A nanobody against a PrtN family protein

The surface that the binder covered was mostly loop, with exposed hydrophobic side chains bordered by polar and charged ones and a little helix. It belonged to a pyocin activator PrtN family protein from Pseudomonas oryzihabitans. The structures were all models, so every effect on binding should be read as a prediction rather than a measurement.

Target sequence: MNTLDQLRRAFDTPTPTITQVREKFFPNLQTDKYLLRLIRAGKVQLKADKLWDSPKSPYVVHLTDLAAFLDARAGQHQAPTAAAPDAAA

Starting nanobody: QVQLQESGGGLVQAGGSLRLSCVASGRIDDSFIMVWFRQAPGKERKFVAAIAGTNTWYAESVKGRFTISRDNAKNTVHLQMNSLKPEDTAVYYCHSHDRSSGRRYWGKGTQVTVSS

The two are predicted to dock like this:
Amino acid sequence: MNTLDQLRRAFDTPTPTITQVREKFFPNLQTDKYLLRLIRAGKVQLKADKLWDSPKSPYVVHLTDLAAFLDARAGQHQAPTAAAPDAAA
Amino acid sequence: QVQLQESGGGLVQAGGSLRLSCVASGRIDDSFIMVWFRQAPGKERKFVAAIAGTNTWYAESVKGRFTISRDNAKNTVHLQMNSLKPEDTAVYYCHSHDRSSGRRYWGKGTQVTVSS
């Protein structure tokens, strides 16, 4: 019943793409590029990994990092919130 | 700590098929990102295909012809190459990226030569 177990049930992979994560948790963000920009700027505290060392590489998010991100946000906001995650801006 | 060894390269005629294998000597699991690269003579090393968990990616030039797959029980990643063309001629390298340590590992490469 912990966050990681819920994420494992929500995704068919331990390493969803940045697109798959954006569509579920950042639905107000229209592009992966914008989400990645927020991550690089530190406005979204989520680790995204390149597949290889190149600016053209796609990105993935490991479920353990996503769970840590969601838990950290829940700890900061003790009141009930909407299911969609906050878009950093 | 991880050593990668490619195999399955060789000489093949255009239109033929080869299956490359990359065997890891250390533990790999779904946290490892596995990538095939290739390098033609005098050219830069170029991305071919990648696998992370159940997601796969392909360079446009190989999409529909090449298939990457993983056998975690045997610590092996495969690249099935069909409909081979002379421009696929290259040394093929296996690469892994361990997310938890940040370390990257390269194999020594296997030569693929496609004759017309």

Numbering ran sequentially along each chain, without an antibody scheme. At the start, the binder's I33 and V35 lay against target L51, its framework F37 and F47 against target W52, and its W57 across target T17, L51, P58 and V60. Each round edited the reference, meaning the best binder so far, and was judged against it.

The first round tried R99->Q in CDR3, and the predicted verdict was detrimental. The arginine had formed a salt bridge with target D65, hydrogen-bonded to T64 and rested against D49 and H62, despite the like charge of K47 nearby. Glutamine is shorter and neutral, and the variant had no reliable placement on the target.

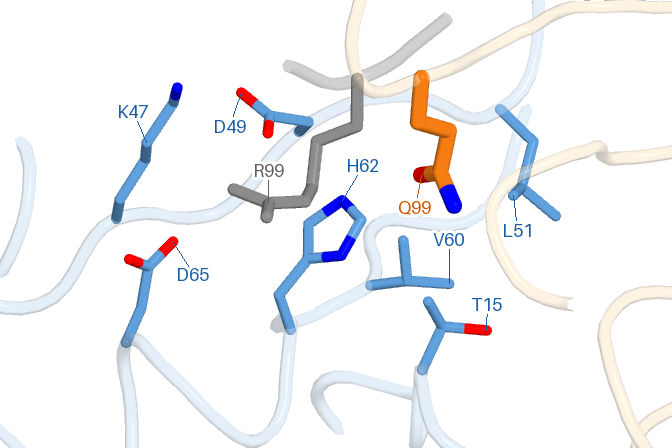
R99->Q near target D49, H62 and D65, with the old side chain gray, the new one orange and target residues blue. The close-ups each come from a single predicted structure, whose polar contacts are dashed; only those that persist from model to model count as bonds in the text.

The modelled outcome of R99->G was a large loss. Glycine removed the side chain that had reached target D65 and H62, and no dependable complex emerged. Added loop flexibility may also have hurt.

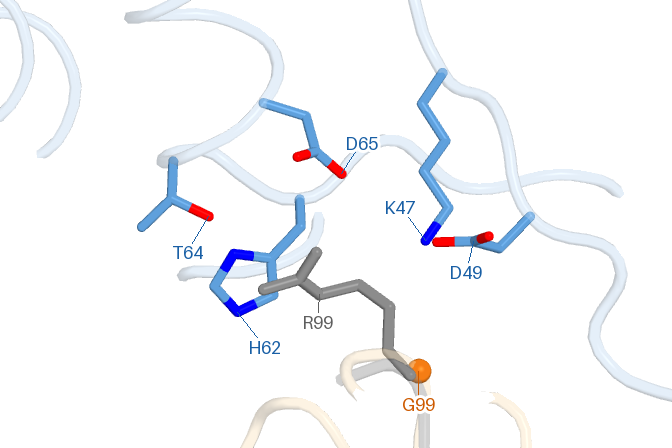
R99->G laid onto the earlier pose, near target D49, H62 and D65.

N55->E, in CDR2, pushed predicted binding sharply downward. Asparagine had hydrogen-bonded to target Q20 and the backbone of T15. Glutamate is longer and cannot donate such bonds, which may explain why the binder found no settled position.

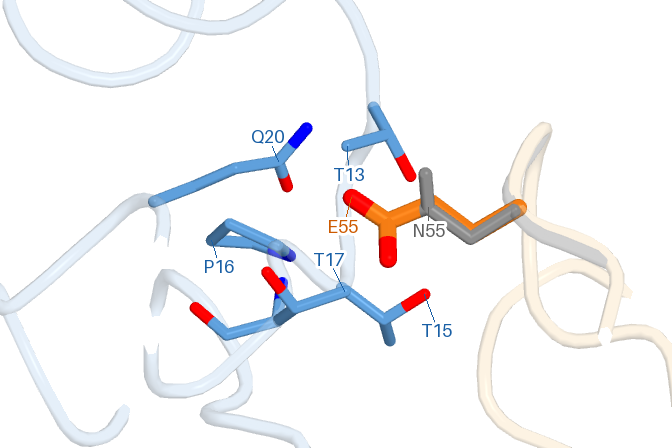
N55->E laid onto the earlier pose, near target T15 and Q20.

R99->F likely made a poorer binder than the reference. A ring could in principle lie against target H62, but could not replace the salt bridge to D65. The binding arrangement was left uncertain.

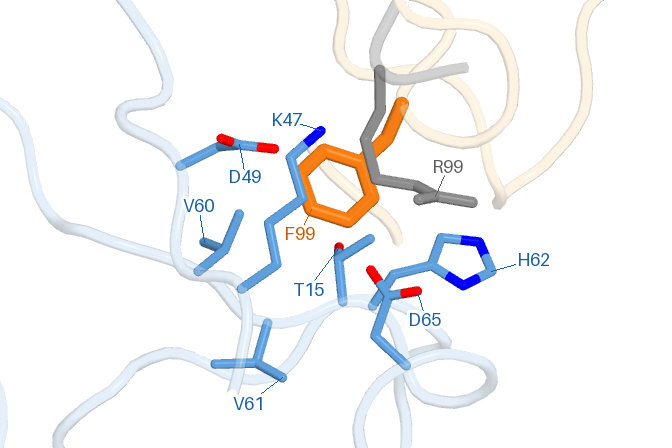
R99->F near target D49, H62 and D65.

With H95->Y in CDR3, binding was predicted to improve. Histidine had only grazed target L51, whereas tyrosine packed against W52, plausibly because its larger ring reached farther. Binder R99 also gained a salt bridge to target D49, while binder R104 came off W52. This variant became the reference.

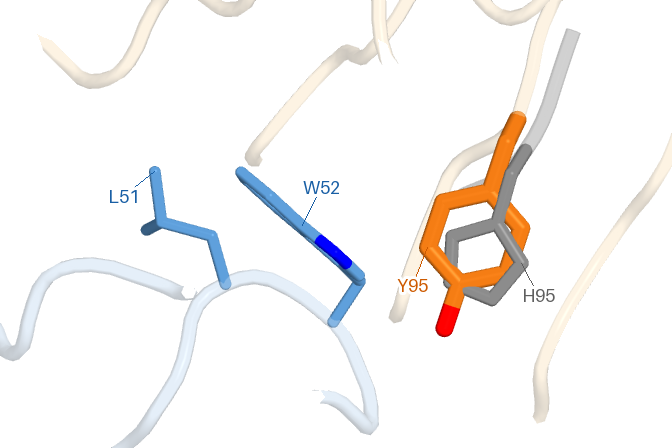
H95->Y near target L51 and W52.

The predicted verdict on R99->V was strongly detrimental. Arginine now bridged both target D49 and D65, which a short hydrocarbon branch cannot do, and the variant had no trustworthy fit. All four replacements pointed to a need for reach and positive charge.

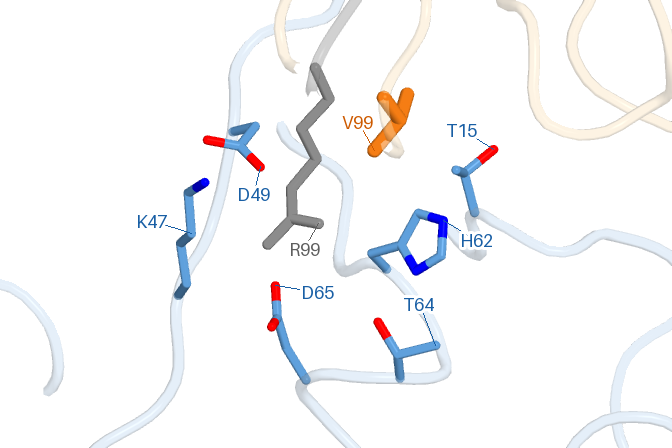
R99->V near target D49, H62 and D65.

The expected outcome of T54->S in CDR2 was a large loss. Threonine had only brushed target D12 and T13, yet removing its methyl group left the complex poorly defined. Such light contacts did not explain the drop.

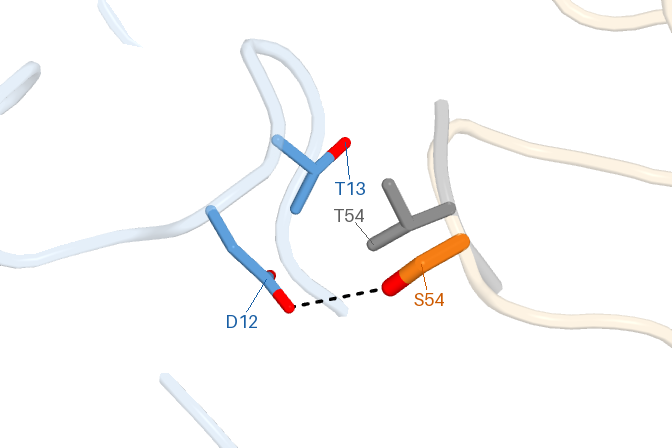
T54->S near target D12 and T13.

T54->I drove modelled binding steeply downward. Isoleucine brushed the same two target residues, but binder G53 lost its backbone hydrogen bond to target T15. Serine had kept the hydroxyl and isoleucine the branching, so the loop perhaps needed both.

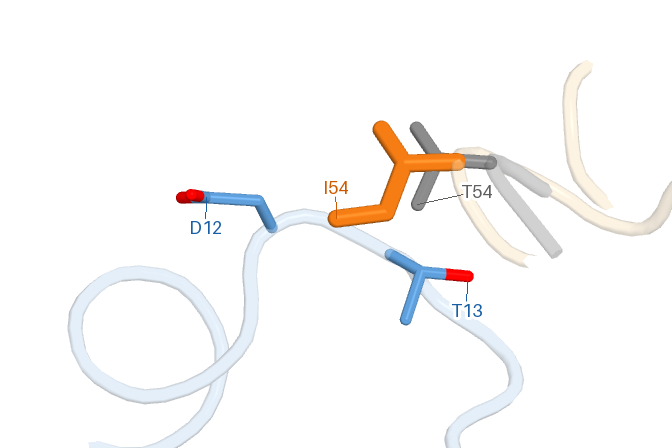
T54->I near target D12 and T13.

R104->K, in CDR3, likely gave a better binder than the reference. Arginine had no longer held any lasting contact, while lysine formed a salt bridge with target D53. Since the charge was unchanged, the shorter side chain presumably placed it better. The edit was carried forward.

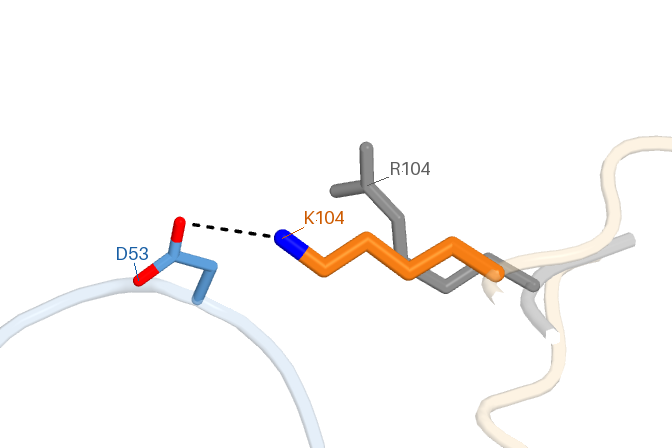
R104->K near target D53.

With G53->E in CDR2, predicted binding was badly compromised. Glycine had hydrogen-bonded through its backbone to target T15, and the variant could not be placed with confidence. So close an approach may have left little room for a side chain.

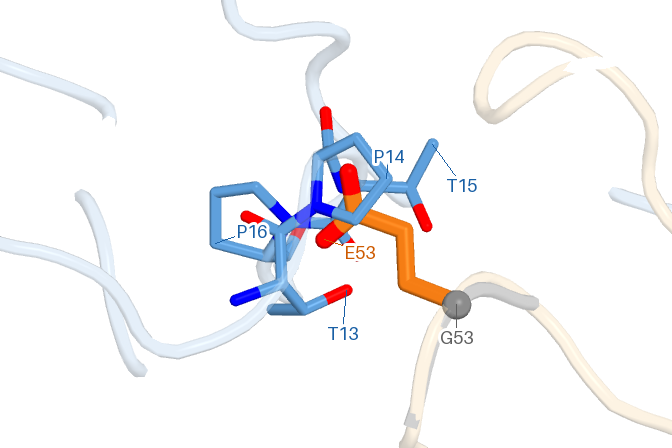
G53->E laid onto the earlier pose, near target T13, P14 and T15.

The computed verdict on I33->W in CDR1 was beneficial. Isoleucine had simply touched target L51. Tryptophan, with a broad ring and an NH donor, packed on L51 and V60 and hydrogen-bonded to the L51 backbone. Binder A52 also settled against L51, although binder residues 52 to 54 gave up backbone hydrogen bonds to target T13 and T15. The gains apparently outweighed that cost, and this became the reference.

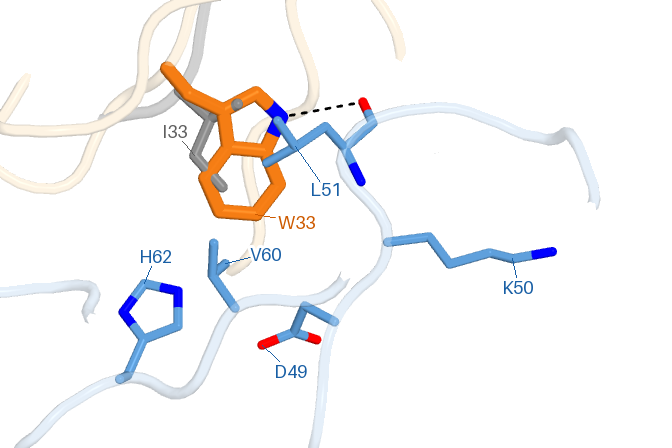
I33->W near target L51 and V60.

The predicted outcome of G53->N was a large loss. Glycine by then only skimmed target T13 and T15. Asparagine reached target P14, but binder A52 lost its hold on target L51. As with glutamate, a side chain here seemed to disturb the loop's fit.

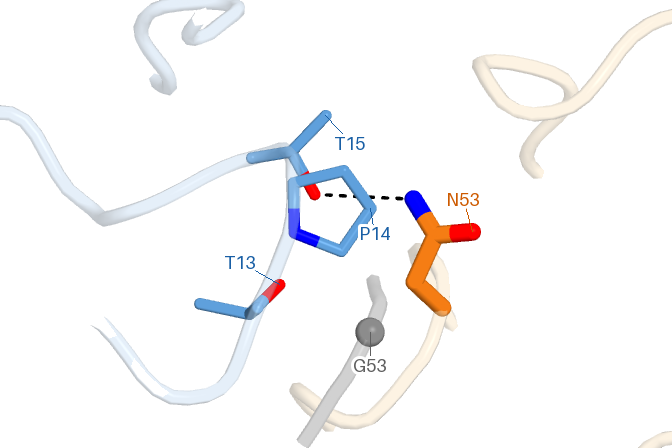
G53->N near target T13, P14 and T15.

Y95->D sent expected binding far downward. Tyrosine had packed on target W52, while aspartate made no persistent contact. A small, charged group was probably a poor neighbor for that aromatic surface.

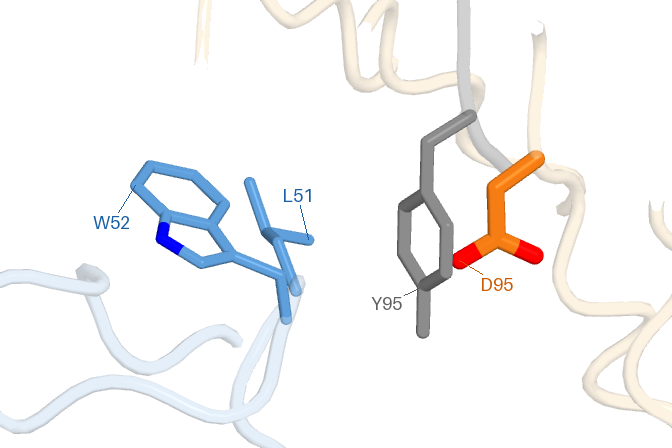
Y95->D near target L51 and W52.

V35->I, in CDR1, likely made a much poorer binder. Valine had by then been resting on target W52, but isoleucine met target P14 because the nanobody bound in a different orientation. One extra carbon may have been too much for the original fit.

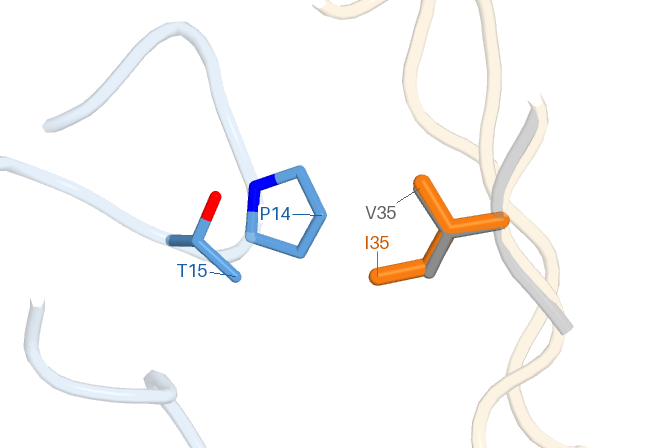
V35->I near target P14 and T15, with the old binder laid onto the new pose.

With Y95->S, modelled binding was compromised. Serine lost the contact with target W52, and the salt bridges from binder R99 to target D49 and binder K104 to target D53 disappeared. New packing by binder W33, V35 and A50, on target D49, L51 and W52 respectively, did not compensate. The drop was smaller than with aspartate, perhaps because serine brought no charge.

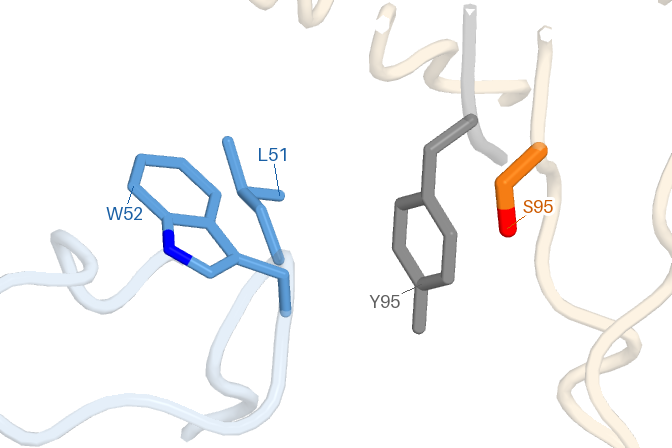
Y95->S near target L51 and W52.

The predicted verdict on N55->Q was detrimental. Asparagine had packed on target T17 and hydrogen-bonded to Q20. Glutamine kept the packing but lost the bond, suggesting that the amide had to sit at just the shorter distance.

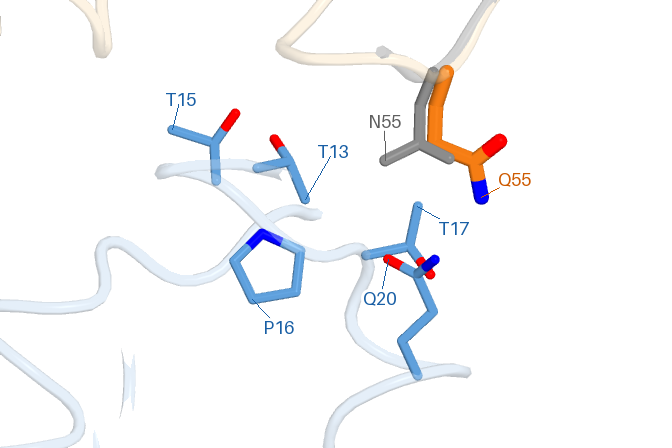
N55->Q near target T17 and Q20.

The modelled outcome of A52->D in CDR2 was a large loss. Alanine's methyl group had lain against target L51, and the variant had no convincing position. Burying a carboxylate beside leucine would probably be costly.

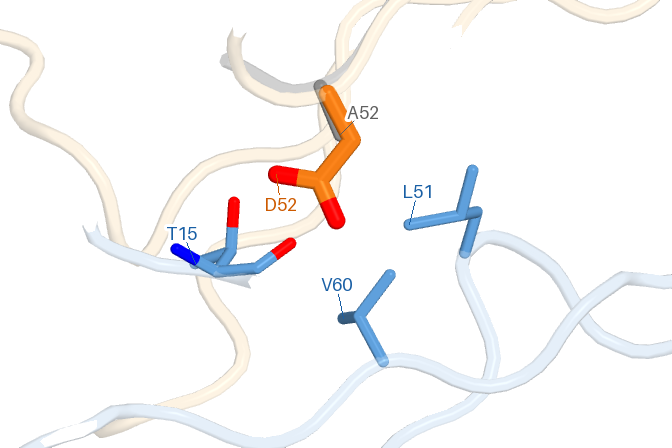
A52->D laid onto the earlier pose, near target T15, L51 and V60.

D30->Y, in CDR1, left predicted binding essentially where it was. Aspartate had grazed target P14, and tyrosine packed against it. Aromatic rings often suit proline, but this added contact brought no clear gain, and the edit was not kept.

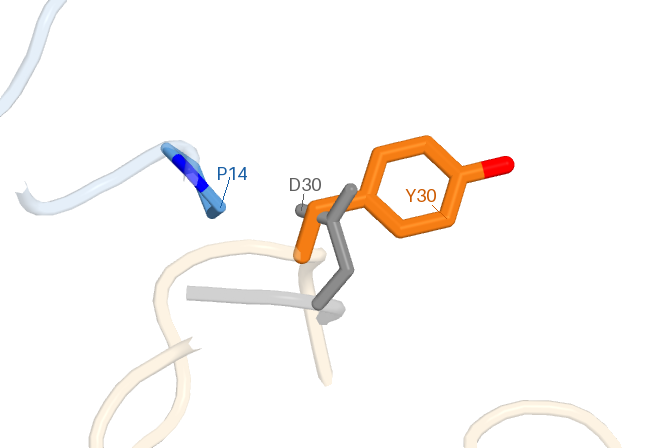
D30->Y near target P14.

N55->G likely gave a much poorer binder than the reference. Glycine had no side chain to meet target T17 or Q20, and the complex became uncertain. Together with glutamate and glutamine, it suggested that both the length and the amide of asparagine mattered.

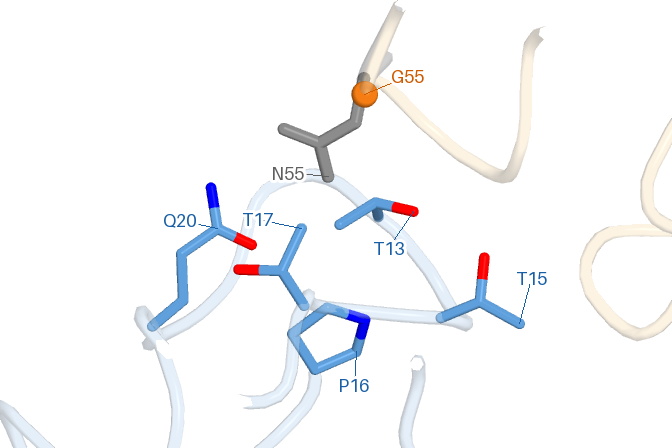
N55->G laid onto the earlier pose, near target T17 and Q20.

The best design overall carried H95->Y, R104->K and I33->W. It was predicted to bind far better than the starting nanobody, with a confidently modelled interface.

Final nanobody: QVQLQESGGGLVQAGGSLRLSCVASGRIDDSFWMVWFRQAPGKERKFVAAIAGTNTWYAESVKGRFTISRDNAKNTVHLQMNSLKPEDTAVYYCYSHDRSSGRKYWGKGTQVTVSS

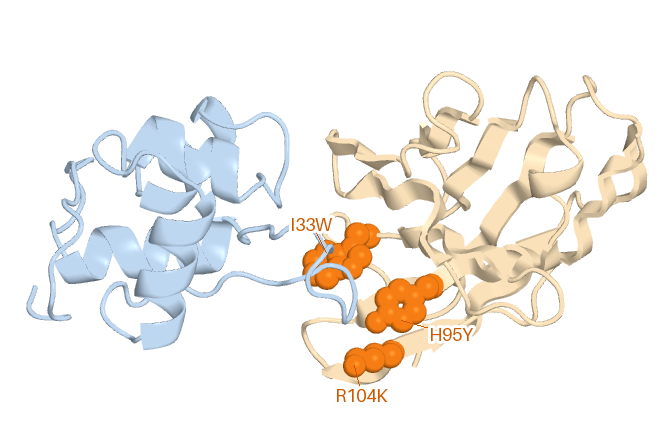
The whole final complex, with the target pale blue, the binder pale orange and side chains that differ from the start as orange spheres.

The predictions favored a binder that enclosed target L51 and W52 in hydrophobic side chains of the right size. Large aromatics suited binder positions 33 and 95, with tryptophan on L51 and tyrosine on W52, while valine at 35 and alanine at 52 fared better than their bulkier or charged replacements. Binder F37, F47 and W57 completed this patch, though they were never varied.

Around it, the models favored positive charge facing the target's aspartates: arginine at binder position 99 for D49 and D65, and lysine at 104 for D53. In CDR2 they preferred glycine at 53, threonine at 54, which hydrogen-bonded to target D12 in the final model, and asparagine at 55 for target Q20. They argued against neutral residues at 99, small polar residues at 95, extra bulk at 35 or 53, and acidic side chains at 52, 53, 55 or 95.